Researcher: The site on competence protein ComFB from Bacillaceae mixes charged side chains with exposed aromatic and aliphatic ones. An antibody has to cover the greasy parts while compensating polar groups for the water it displaces.

The target is: MTVFNMMEILAKEILDRHWDHLGMPCSCATCRNDVLALLLNALPPRYVSTEKGQMFVKAAALNEQFRVDLLQELYRAARAVAARPSHPLAGENGA

The starting Fv is: VH: EVKLVESGGGLVQPGGSLSLSCAASGFTFSNHFMTWVRQPPGKALEWLALIMNLNFGSTTEYSASVKGRFTISRDNSQSILYLQMNALRAEDSATYYCTRVELEDLGLDYWGQGTTLTVSS VL: DIQMTQSPASLSVSVGETVTITCRATKNIGKTVAWYQQKQGRSPQLLVYAADKLADGVPSRFSGSGSGTQFSLRINSLQSEDFGNYYCQHETIMSMTFGGGTKLEIK

Computed backbone of the complex, before any changes:
């Protein structure tokens, strides 16, 4: 029985697409994971258990307002990590 | 047809204040980040400020040249972008453009015709 | 902060020629570059985004290229309506720095 939060997929996709647009001072895996974690914690979860449920959430995610709200939360998370990075030398650990 | 119309430019003394506005139409304003860009006469474009899509709590960014003096804000119910400019200097004299940010790649895909600010003593 | 150094500062060329304008970033910025055209007395218009993707309605004689620190805008078979100023821009949420511009004049 598989239930998962579809937002994890959508958040990773938008993070990967826009990483270079964030202007992050560090591109290590730790900083990347910190941004993803802050983003996910800011988003309401979308739990799904079927292919039909996945398709419904993906279709809703094509909505422009949903996309721009997701981007704003991504940029807010990136700003927070850039201002207070969690490492000086630990970037390889998040790989 | 996306349309952006700036207004509020004029002549101001050094140290003065002025507020610019930009009326947006032809698109869902709350779906877009917005920027202000200026261009002094005969000179290059200079990005000034960015605001994300929310009325309040929206993330804003400023260039170093205007941070602390300029404030970007928006009213999504009226589809208006604002730029409050304080402590104006002669080097702030320019044409000021309102621009729309394309969502996926952050290109400035629509520009207004500009409004001109002159700061002179 | 990222600086965008654009060259040349000006060009004087004839209709039908091919021109290339370059833009250099002070650090690796991937493909986060846009190009704009500004005709005299007019507002800028987006030509290229993501370094190499043409904006809607832009003629195919324009093309962008590059990644990392070096970027180019190419205009093949220059037309009389192509003269004006061209700007590159870094596309990030934290900084949207423009290059210094290139004035393209018809000889």
């Amino acid at each position: 029985m598989t239930v998962f939060n579809m937002m994890e997929i959508l958040a990773k996709e938008i993070l990967d697409r826009h990483w270079d647009h964030l202007g992050m001072p560090c591109s290590c895996a730790t900083c990347r994971n910190d941004v993803l974690a802050l983003l996910l914690n800011a988003l309401p979860p979308r739990y799904v258990s079927t292919e039909k449920g996945q398709m419904f959430v993906k279709a809703a995610a094509l909505n422009e307002q949903f996309r721009v709200d997701l981007l704003q939360e991504l940029y807010r998370a990136a700003r927070a990590v850039a201002a207070r990075p969690s490492h000086p030398l630990a970037g390889e650990n998040g790989a | 047809e996306v349309k952006l119309v700036e207004s509020g430019g004029g002549l101001v003394q050094p140290g003065g204040s002025l507020s610019l506005s930009c009326a947006a139409s032809g698109f869902t304003f709350s779906n877009h980040f917005m920027t202000w860009v200026r261009q002094p006469p005969g000179k290059a474009l200079e990005w000034l400020a960015l605001i994300m899509n929310l009325n309040f709590g929206s993330t804003t960014e400023y260039s170093a040249s205007v941070k602390g003096r300029f404030t970007i804000s928006r009213d999504n119910s009226q589809s208006i972008l604002y730029l409050q400019m304080n402590a104006l200097r002669a080097e702030d004299s320019a044409t000021y453009y309102c621009t729309r940010v394309e969502l996926e790649d952050l290109g400035l895909d629509y520009w207004g015709q500009g409004t001109t600010l002159t700061v002179s003593s | 902060d990222i600086q965008m150094t654009q060259s040349p500062a000006s060009l004087s060329v004839s209709v039908g020629e091919t021109v290339t304008i370059t833009c250099r970033a002070t650090k690796n910025i991937g493909k986060t570059v846009a190009w704009y055209q500004q005709k005299q007395g007019r507002s800028p218009q987006l030509l290229v985004y993501a370094a190499d993707k043409l904006a809607d309605g832009v003629p195919s004689r324009f093309s962008g290229s590059g990644s990392g620190t070096q970027f180019s805008l190419r205009i093949n078979s220059l037309q009389s309506e192509d003269f004006g100023n061209y700007y590159c821009q870094h596309e990030t949420i934290m900084s949207m720095t423009f290059g210094g511009g290139t004035k393209l004049e018809i000889k």

Modeller: Every structure and binding change here is a computational prediction, not an observation. Binder residues carry HC or LC, for heavy or light chain, and are numbered sequentially along each chain. Unprefixed residues are the target's.

Researcher: LC E91, in CDR-L3, only grazes H21. Is LC E91V good or bad for binding?

Modeller: Good, by prediction, and this design becomes the baseline. Valine also just grazes H21, while HC D105 gains a salt bridge to R17. Removing a poorly paired charge may help.

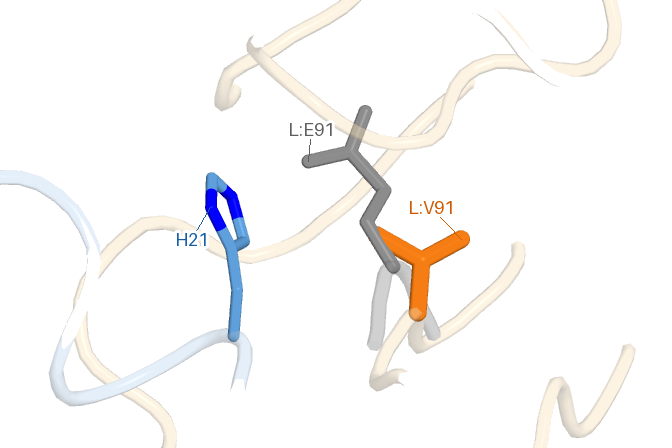
LC E91V beside H21, with the old side chain gray, the new one orange and target residues blue. Throughout, dashed lines are the polar contacts of just the one model drawn; the description keeps to bonds found in a majority of the models.

Researcher: HC L106 rests against H21 and Y75, and LC M94 against G23 and R79. If we make HC L106K and LC M94V, do we lose affinity?

Modeller: Yes, predicted affinity falls. Lysine adds a hydrogen bond to Y75, while valine loses G23. Either burying a charge or shortening the methionine could be responsible.

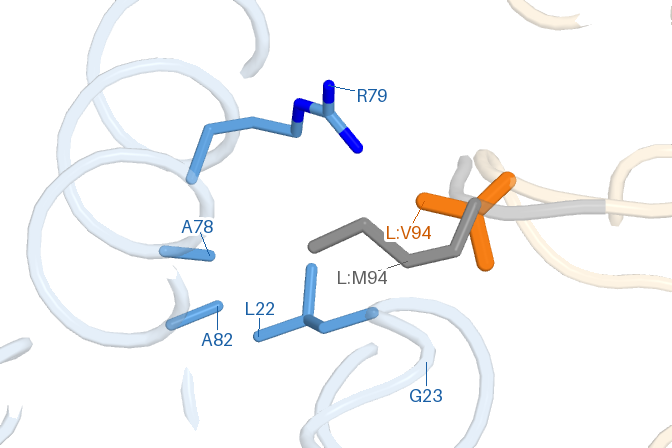
LC M94V with L22, G23, A78, R79 and A82.

Researcher: HC M52, in CDR-H2, lies against R79. What happens to affinity with HC M52R?

Modeller: It is predicted to fall. The arginine finds no stable partner, and HC E61 loses its salt bridge to R79, so weaker engagement of R79 may be the cost.

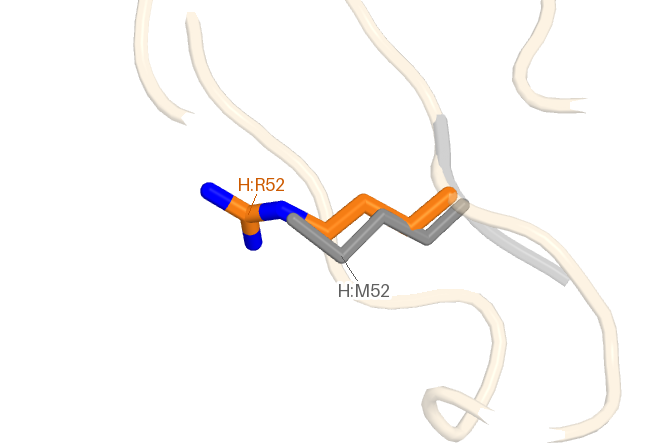
HC M52R, with the old binder superposed on the new pose.

Researcher: LC T92 contacts H21 and G23. Is LC T92H good or bad for binding?

Modeller: Bad, in the model. Histidine keeps both contacts, but LC M94 loses G23, perhaps because the ring crowds the loop.

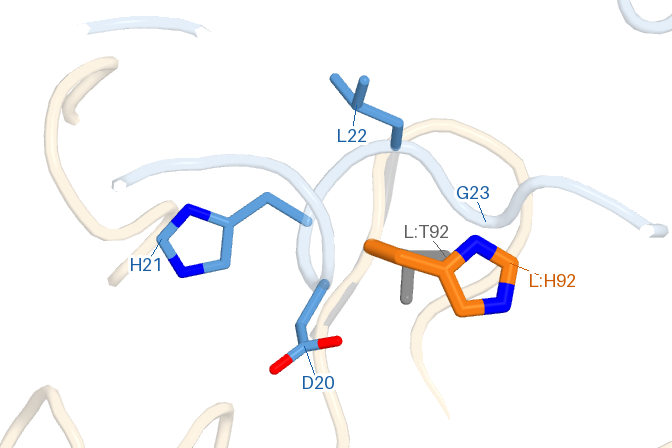
LC T92H with D20, H21, L22 and G23.

Researcher: HC E104, in CDR-H3, forms salt bridges with R17 and R67, hydrogen-bonds to H18 and H21, and leans on H18 and L71. Does HC E104D cost affinity?

Modeller: Yes, computed affinity drops. Aspartate keeps R67 and the backbone hydrogen bonds but loses R17 and the packing. The charge is identical, so reach probably matters.

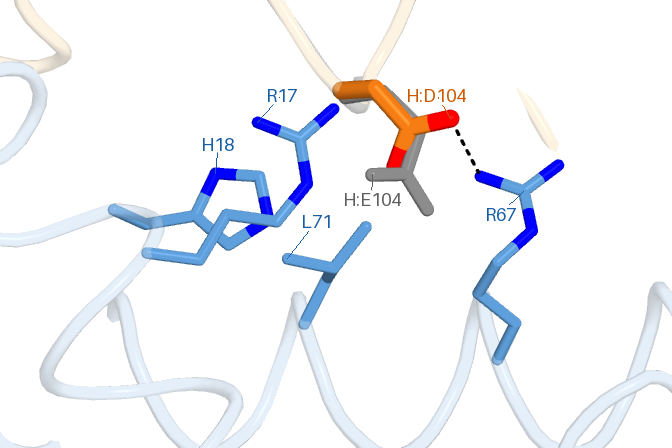
HC E104D with R17, H18, R67 and L71.

Researcher: LC I29 brushes D20. What does LC I29L do to affinity?

Modeller: Predicted affinity holds steady, and the baseline stays. Leucine is equally marginal at D20, as seems reasonable for a similar side chain at the rim.

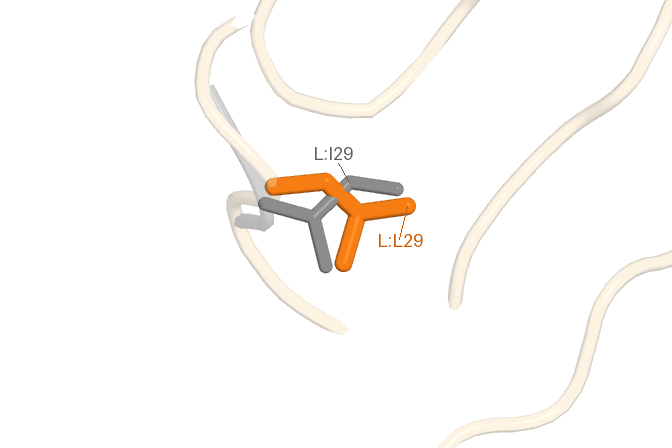
The side chains exchanged in LC I29L.

Researcher: HC F56 and HC G57 have no lasting target contact. Are HC F56Q and HC G57D together good or bad?

Modeller: Good for predicted binding, and both enter the baseline. Glutamine has no steady partner and aspartate only skims R79, so contacts explain little. A more polar, acidic loop may suit the nearby target arginines.

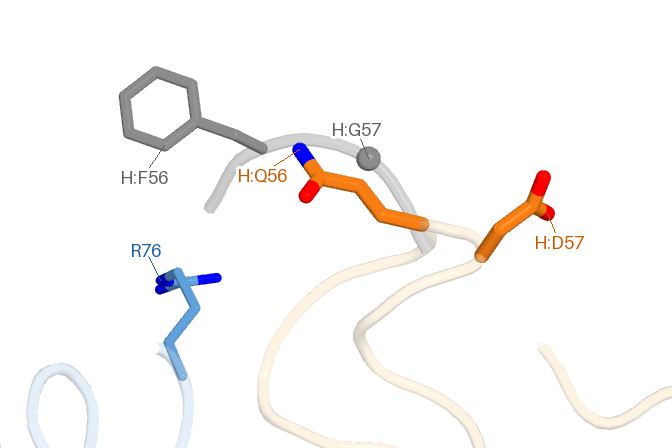
HC G57D and HC F56Q near R76, with the old binder superposed on the new pose.

Researcher: HC T59 currently has no stable contact, while HC E104 engages R17, H18, R67 and L71. Do we lose affinity with HC T59L and HC E104L?

Modeller: Yes, modelled affinity falls. HC L59 reaches R76, but HC L104 makes only a backbone hydrogen bond to R17. The missing salt bridges are the likeliest cause, though the changes aren't separated.

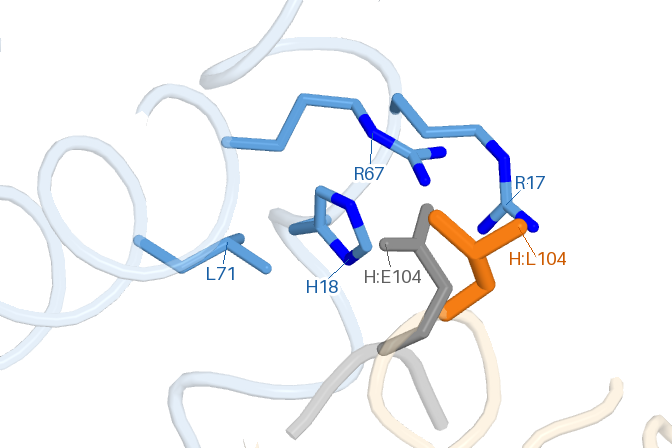
HC E104L with R17, H18, R67 and L71.

Researcher: HC M52 sits against Y75 and R79, while HC H32 and HC G107 lack steady contacts. What happens with HC H32Y, HC M52R and HC G107Y?

Modeller: Predicted affinity rises, and all three join the baseline. Neither tyrosine holds the target, and arginine lies against R79 despite their like charges. HC N55 and HC Q56 gain contacts around Q72 and R76, suggesting that CDR-H2 settles differently. HC M52R alone was unfavorable on an earlier baseline, so its surroundings may now accommodate it, or the tyrosines may outweigh it.

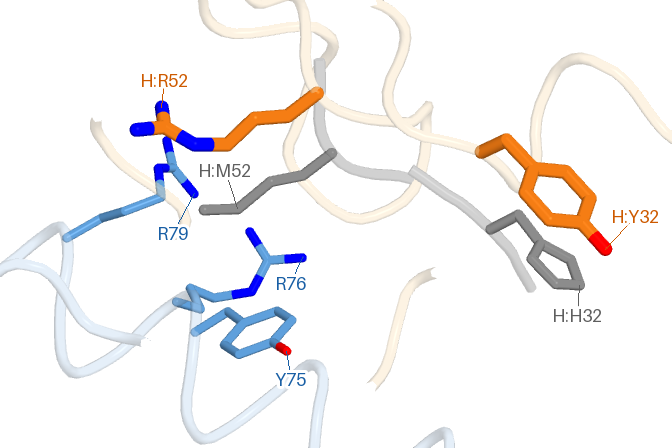
HC M52R and HC H32Y with Y75, R76 and R79.

Researcher: LC T92 still meets H21 and G23. Is LC T92S good or bad?

Modeller: Neither, by prediction, so threonine stays. Serine only brushes D20, H21 and G23, suggesting that threonine's methyl contributes little.

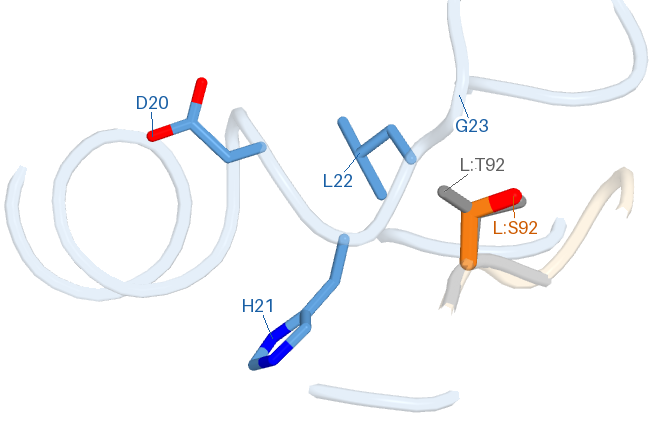
LC T92S with D20, H21, L22 and G23.

Researcher: HC D57 now forms a salt bridge with R76, HC T59 hydrogen-bonds to R79, and LC I29 grazes D20. Do HC D57Y, HC T59Y and LC I29D cost affinity?

Modeller: Yes, it is expected to fall. The tyrosines retain some contact but lose both polar interactions, and LC D29 puts an acid near D20. Any of these could contribute.

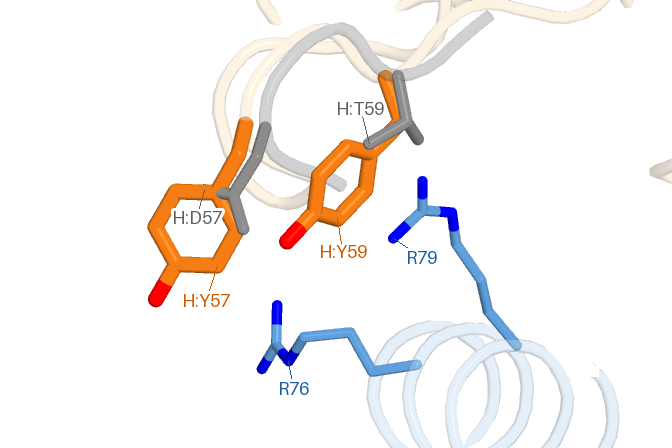
HC T59Y and HC D57Y with R76 and R79.

Researcher: HC T59 bonds to R79, HC L103 lies against Q72 and Y75, and HC D105 skims H21. What happens with HC T59D, HC L103W and HC D105N?

Modeller: Computed affinity falls, despite a salt bridge from HC D59 to R79. Asparagine still skims H21, tryptophan packs against E64 and V68 instead, and HC E104 loses its bridge to R17. The large ring may displace CDR-H3.

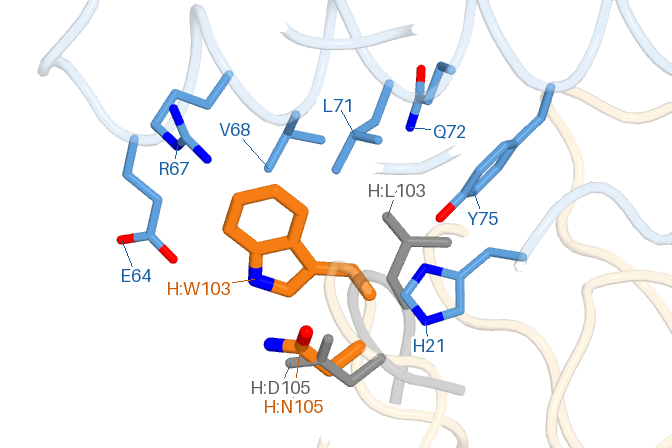
HC L103W and HC D105N with nearby residues including H21, E64, V68 and Y75.

Researcher: LC I93 nestles against L22 and Y75 and bonds backbone to backbone with H21. LC V91 grazes H21, and HC T59 holds R79. Are HC T59S, LC V91I and LC I93N good or bad?

Modeller: Very bad, in the prediction. Serine keeps the hydrogen bond to R79 without the packing, and both LC positions keep their partners, so these contacts hardly explain so large a loss. Polar asparagine may be costly against greasy L22 and Y75.

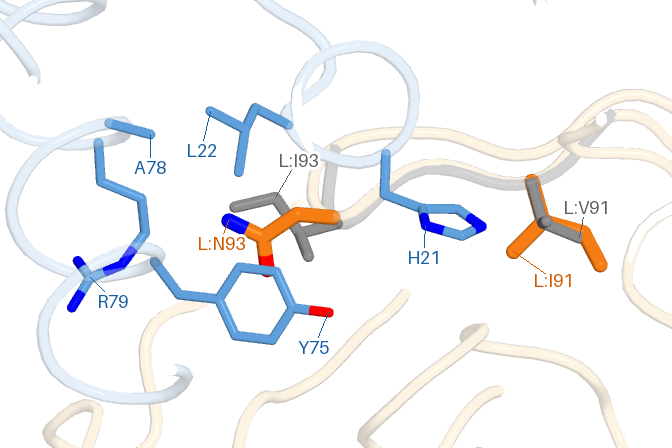
LC I93N and LC V91I with H21, L22, Y75, A78 and R79.

Researcher: HC F33 contacts Y75, HC L103 contacts Q72 and Y75, and HC L106 contacts H21. Do we lose affinity with HC F33I, HC L103Y and HC L106F?

Modeller: Yes, predicted affinity declines. Phenylalanine adds contact with Y75, but isoleucine scarcely reaches it, and tyrosine moves to E64, V68 and L71. CDR-H2 also loses bonds to Q72 and R76, so the grip around Y75 probably loosens.

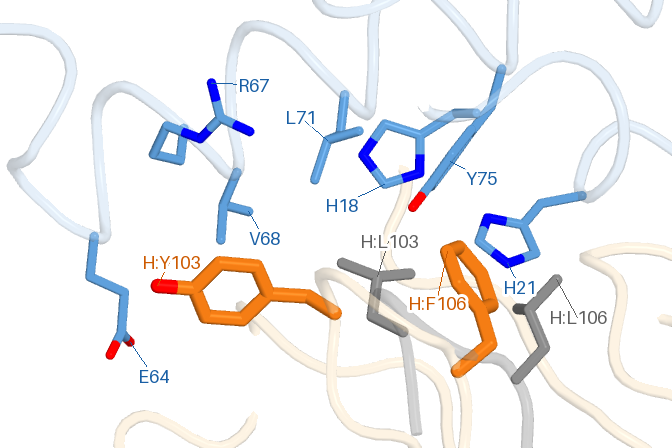
HC L103Y and HC L106F with nearby residues including H21, V68, L71 and Y75.

Researcher: HC R52 lies against R79, and HC E104 engages R17, H18, H21 and L71. What happens with HC R52N and HC E104D?

Modeller: Modelled affinity falls sharply, and the pose shifts. Asparagine meets Q72, while aspartate pairs with R67 instead of R17. The shorter acid was already unfavorable alone, and lost CDR-H2 contacts may compound that.

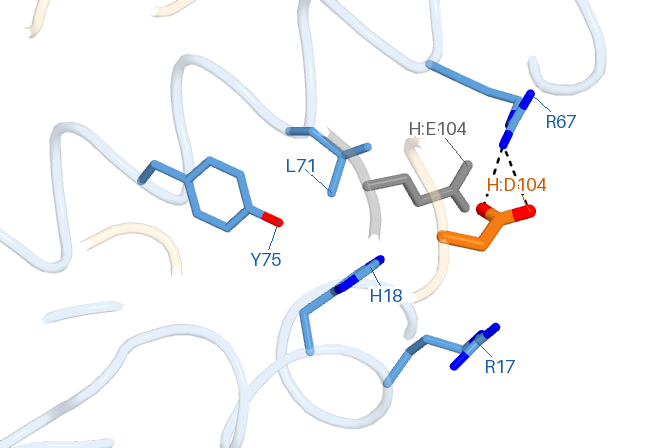
HC E104D with R17, H18, R67, L71 and Y75.

Researcher: HC R52 touches R79, HC L103 touches Q72 and Y75, and HC L106 touches H21. Are HC R52P, HC L103Y and HC L106Y good or bad?

Modeller: Very bad for predicted binding. In a shifted pose, proline meets Q72 and Y75, both tyrosines reach H18, and HC F33 loses Y75. Proline's constrained backbone or the added aromatic bulk may distort the loops.

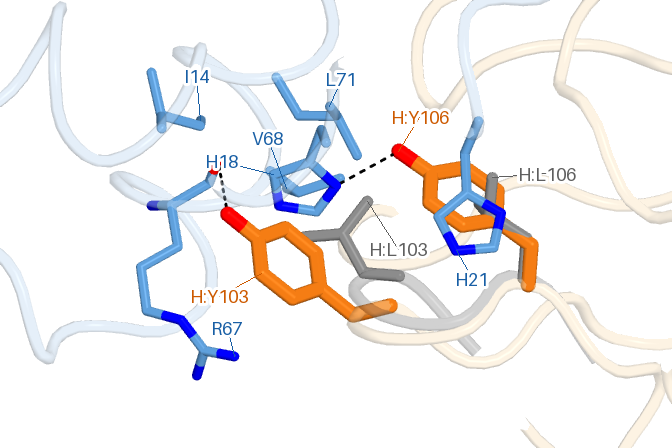
HC L103Y and HC L106Y near H18, H21, R67, V68 and L71, with the old binder superposed on the new pose.

Researcher: HC Q56 hydrogen-bonds to Q72, R76 and R79 and rests on Y75. HC D105 skims H21, and HC L106 packs against it. Do HC Q56S, HC D105M and HC L106R cost affinity?

Modeller: Yes, the computed loss is large. Serine bonds only to Q72, methionine's backbone bonds to H21, and arginine leaves H21 for Y75. Serine is probably too short for glutamine's network, and a positive charge at HC 106 may also hurt.

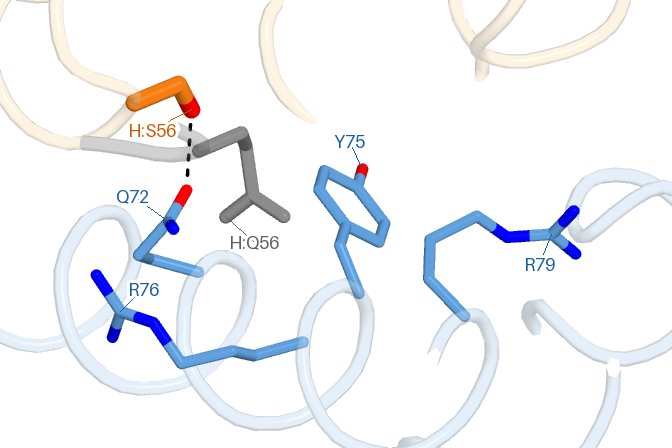
HC Q56S with Q72, Y75, R76 and R79.

Researcher: HC D57 pairs with R76, HC L103 covers Q72 and Y75, and LC T92 meets H21 and G23. What happens with HC D57G, HC L103M and LC T92S?

Modeller: Predicted affinity falls. Glycine loses the salt bridge, methionine keeps only the backbone bond to Y75, and serine's contacts are faint. Since LC T92S alone was neutral, the HC changes are the likelier causes.

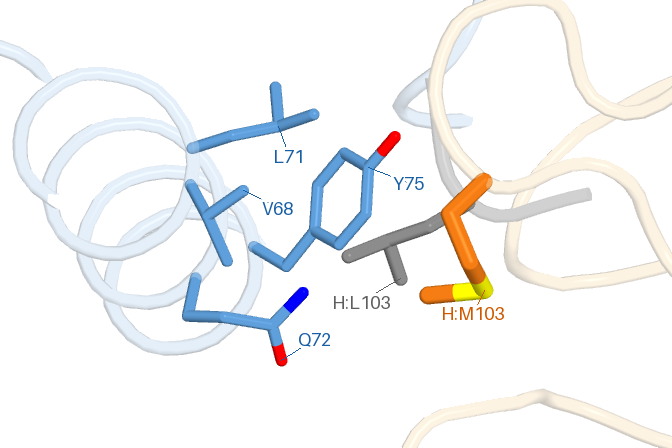
HC L103M with V68, L71, Q72 and Y75.

Researcher: Which design is best overall?

Modeller: The baseline carrying LC E91V with HC H32Y, HC M52R, HC F56Q, HC G57D and HC G107Y. It is predicted to bind far better than the start, with a confidently modelled interface.

Its sequence is: VH: EVKLVESGGGLVQPGGSLSLSCAASGFTFSNYFMTWVRQPPGKALEWLALIRNLNQDSTTEYSASVKGRFTISRDNSQSILYLQMNALRAEDSATYYCTRVELEDLYLDYWGQGTTLTVSS VL: DIQMTQSPASLSVSVGETVTITCRATKNIGKTVAWYQQKQGRSPQLLVYAADKLADGVPSRFSGSGSGTQFSLRINSLQSEDFGNYYCQHVTIMSMTFGGGTKLEIK

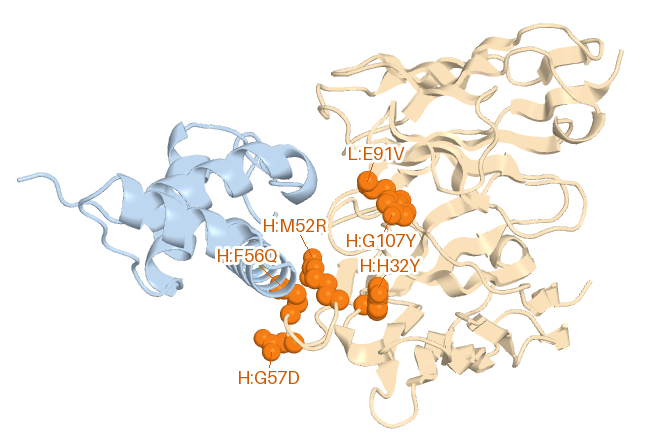
The final complex, with the target pale blue, the binder pale orange and side chains that differ from the start as orange spheres.

Researcher: What does this target want from a binder?

Modeller: The predictions favor a long acid, glutamate, at HC 104 to reach R17 while lying against H18 and L71. Around H21, L22 and Y75, they favor aromatic HC F33 and aliphatic HC L103, HC L106 and LC I93, with LC M94 spanning G23 and R79. Along Q72, R76 and R79, they favor a polar CDR-H2, with hydrogen bonds from HC N53, HC N55, HC Q56 and HC T59 and a salt bridge from HC D57. Valine is preferred to glutamate at LC 91, and a small side chain suits LC 92.

They disfavor shortening the HC 104 acid and placing histidine at LC 92. Designs with rings at HC 103, rings or positive charge at HC 106, or asparagine at LC 93 also fare poorly, though those warnings rest on combined changes.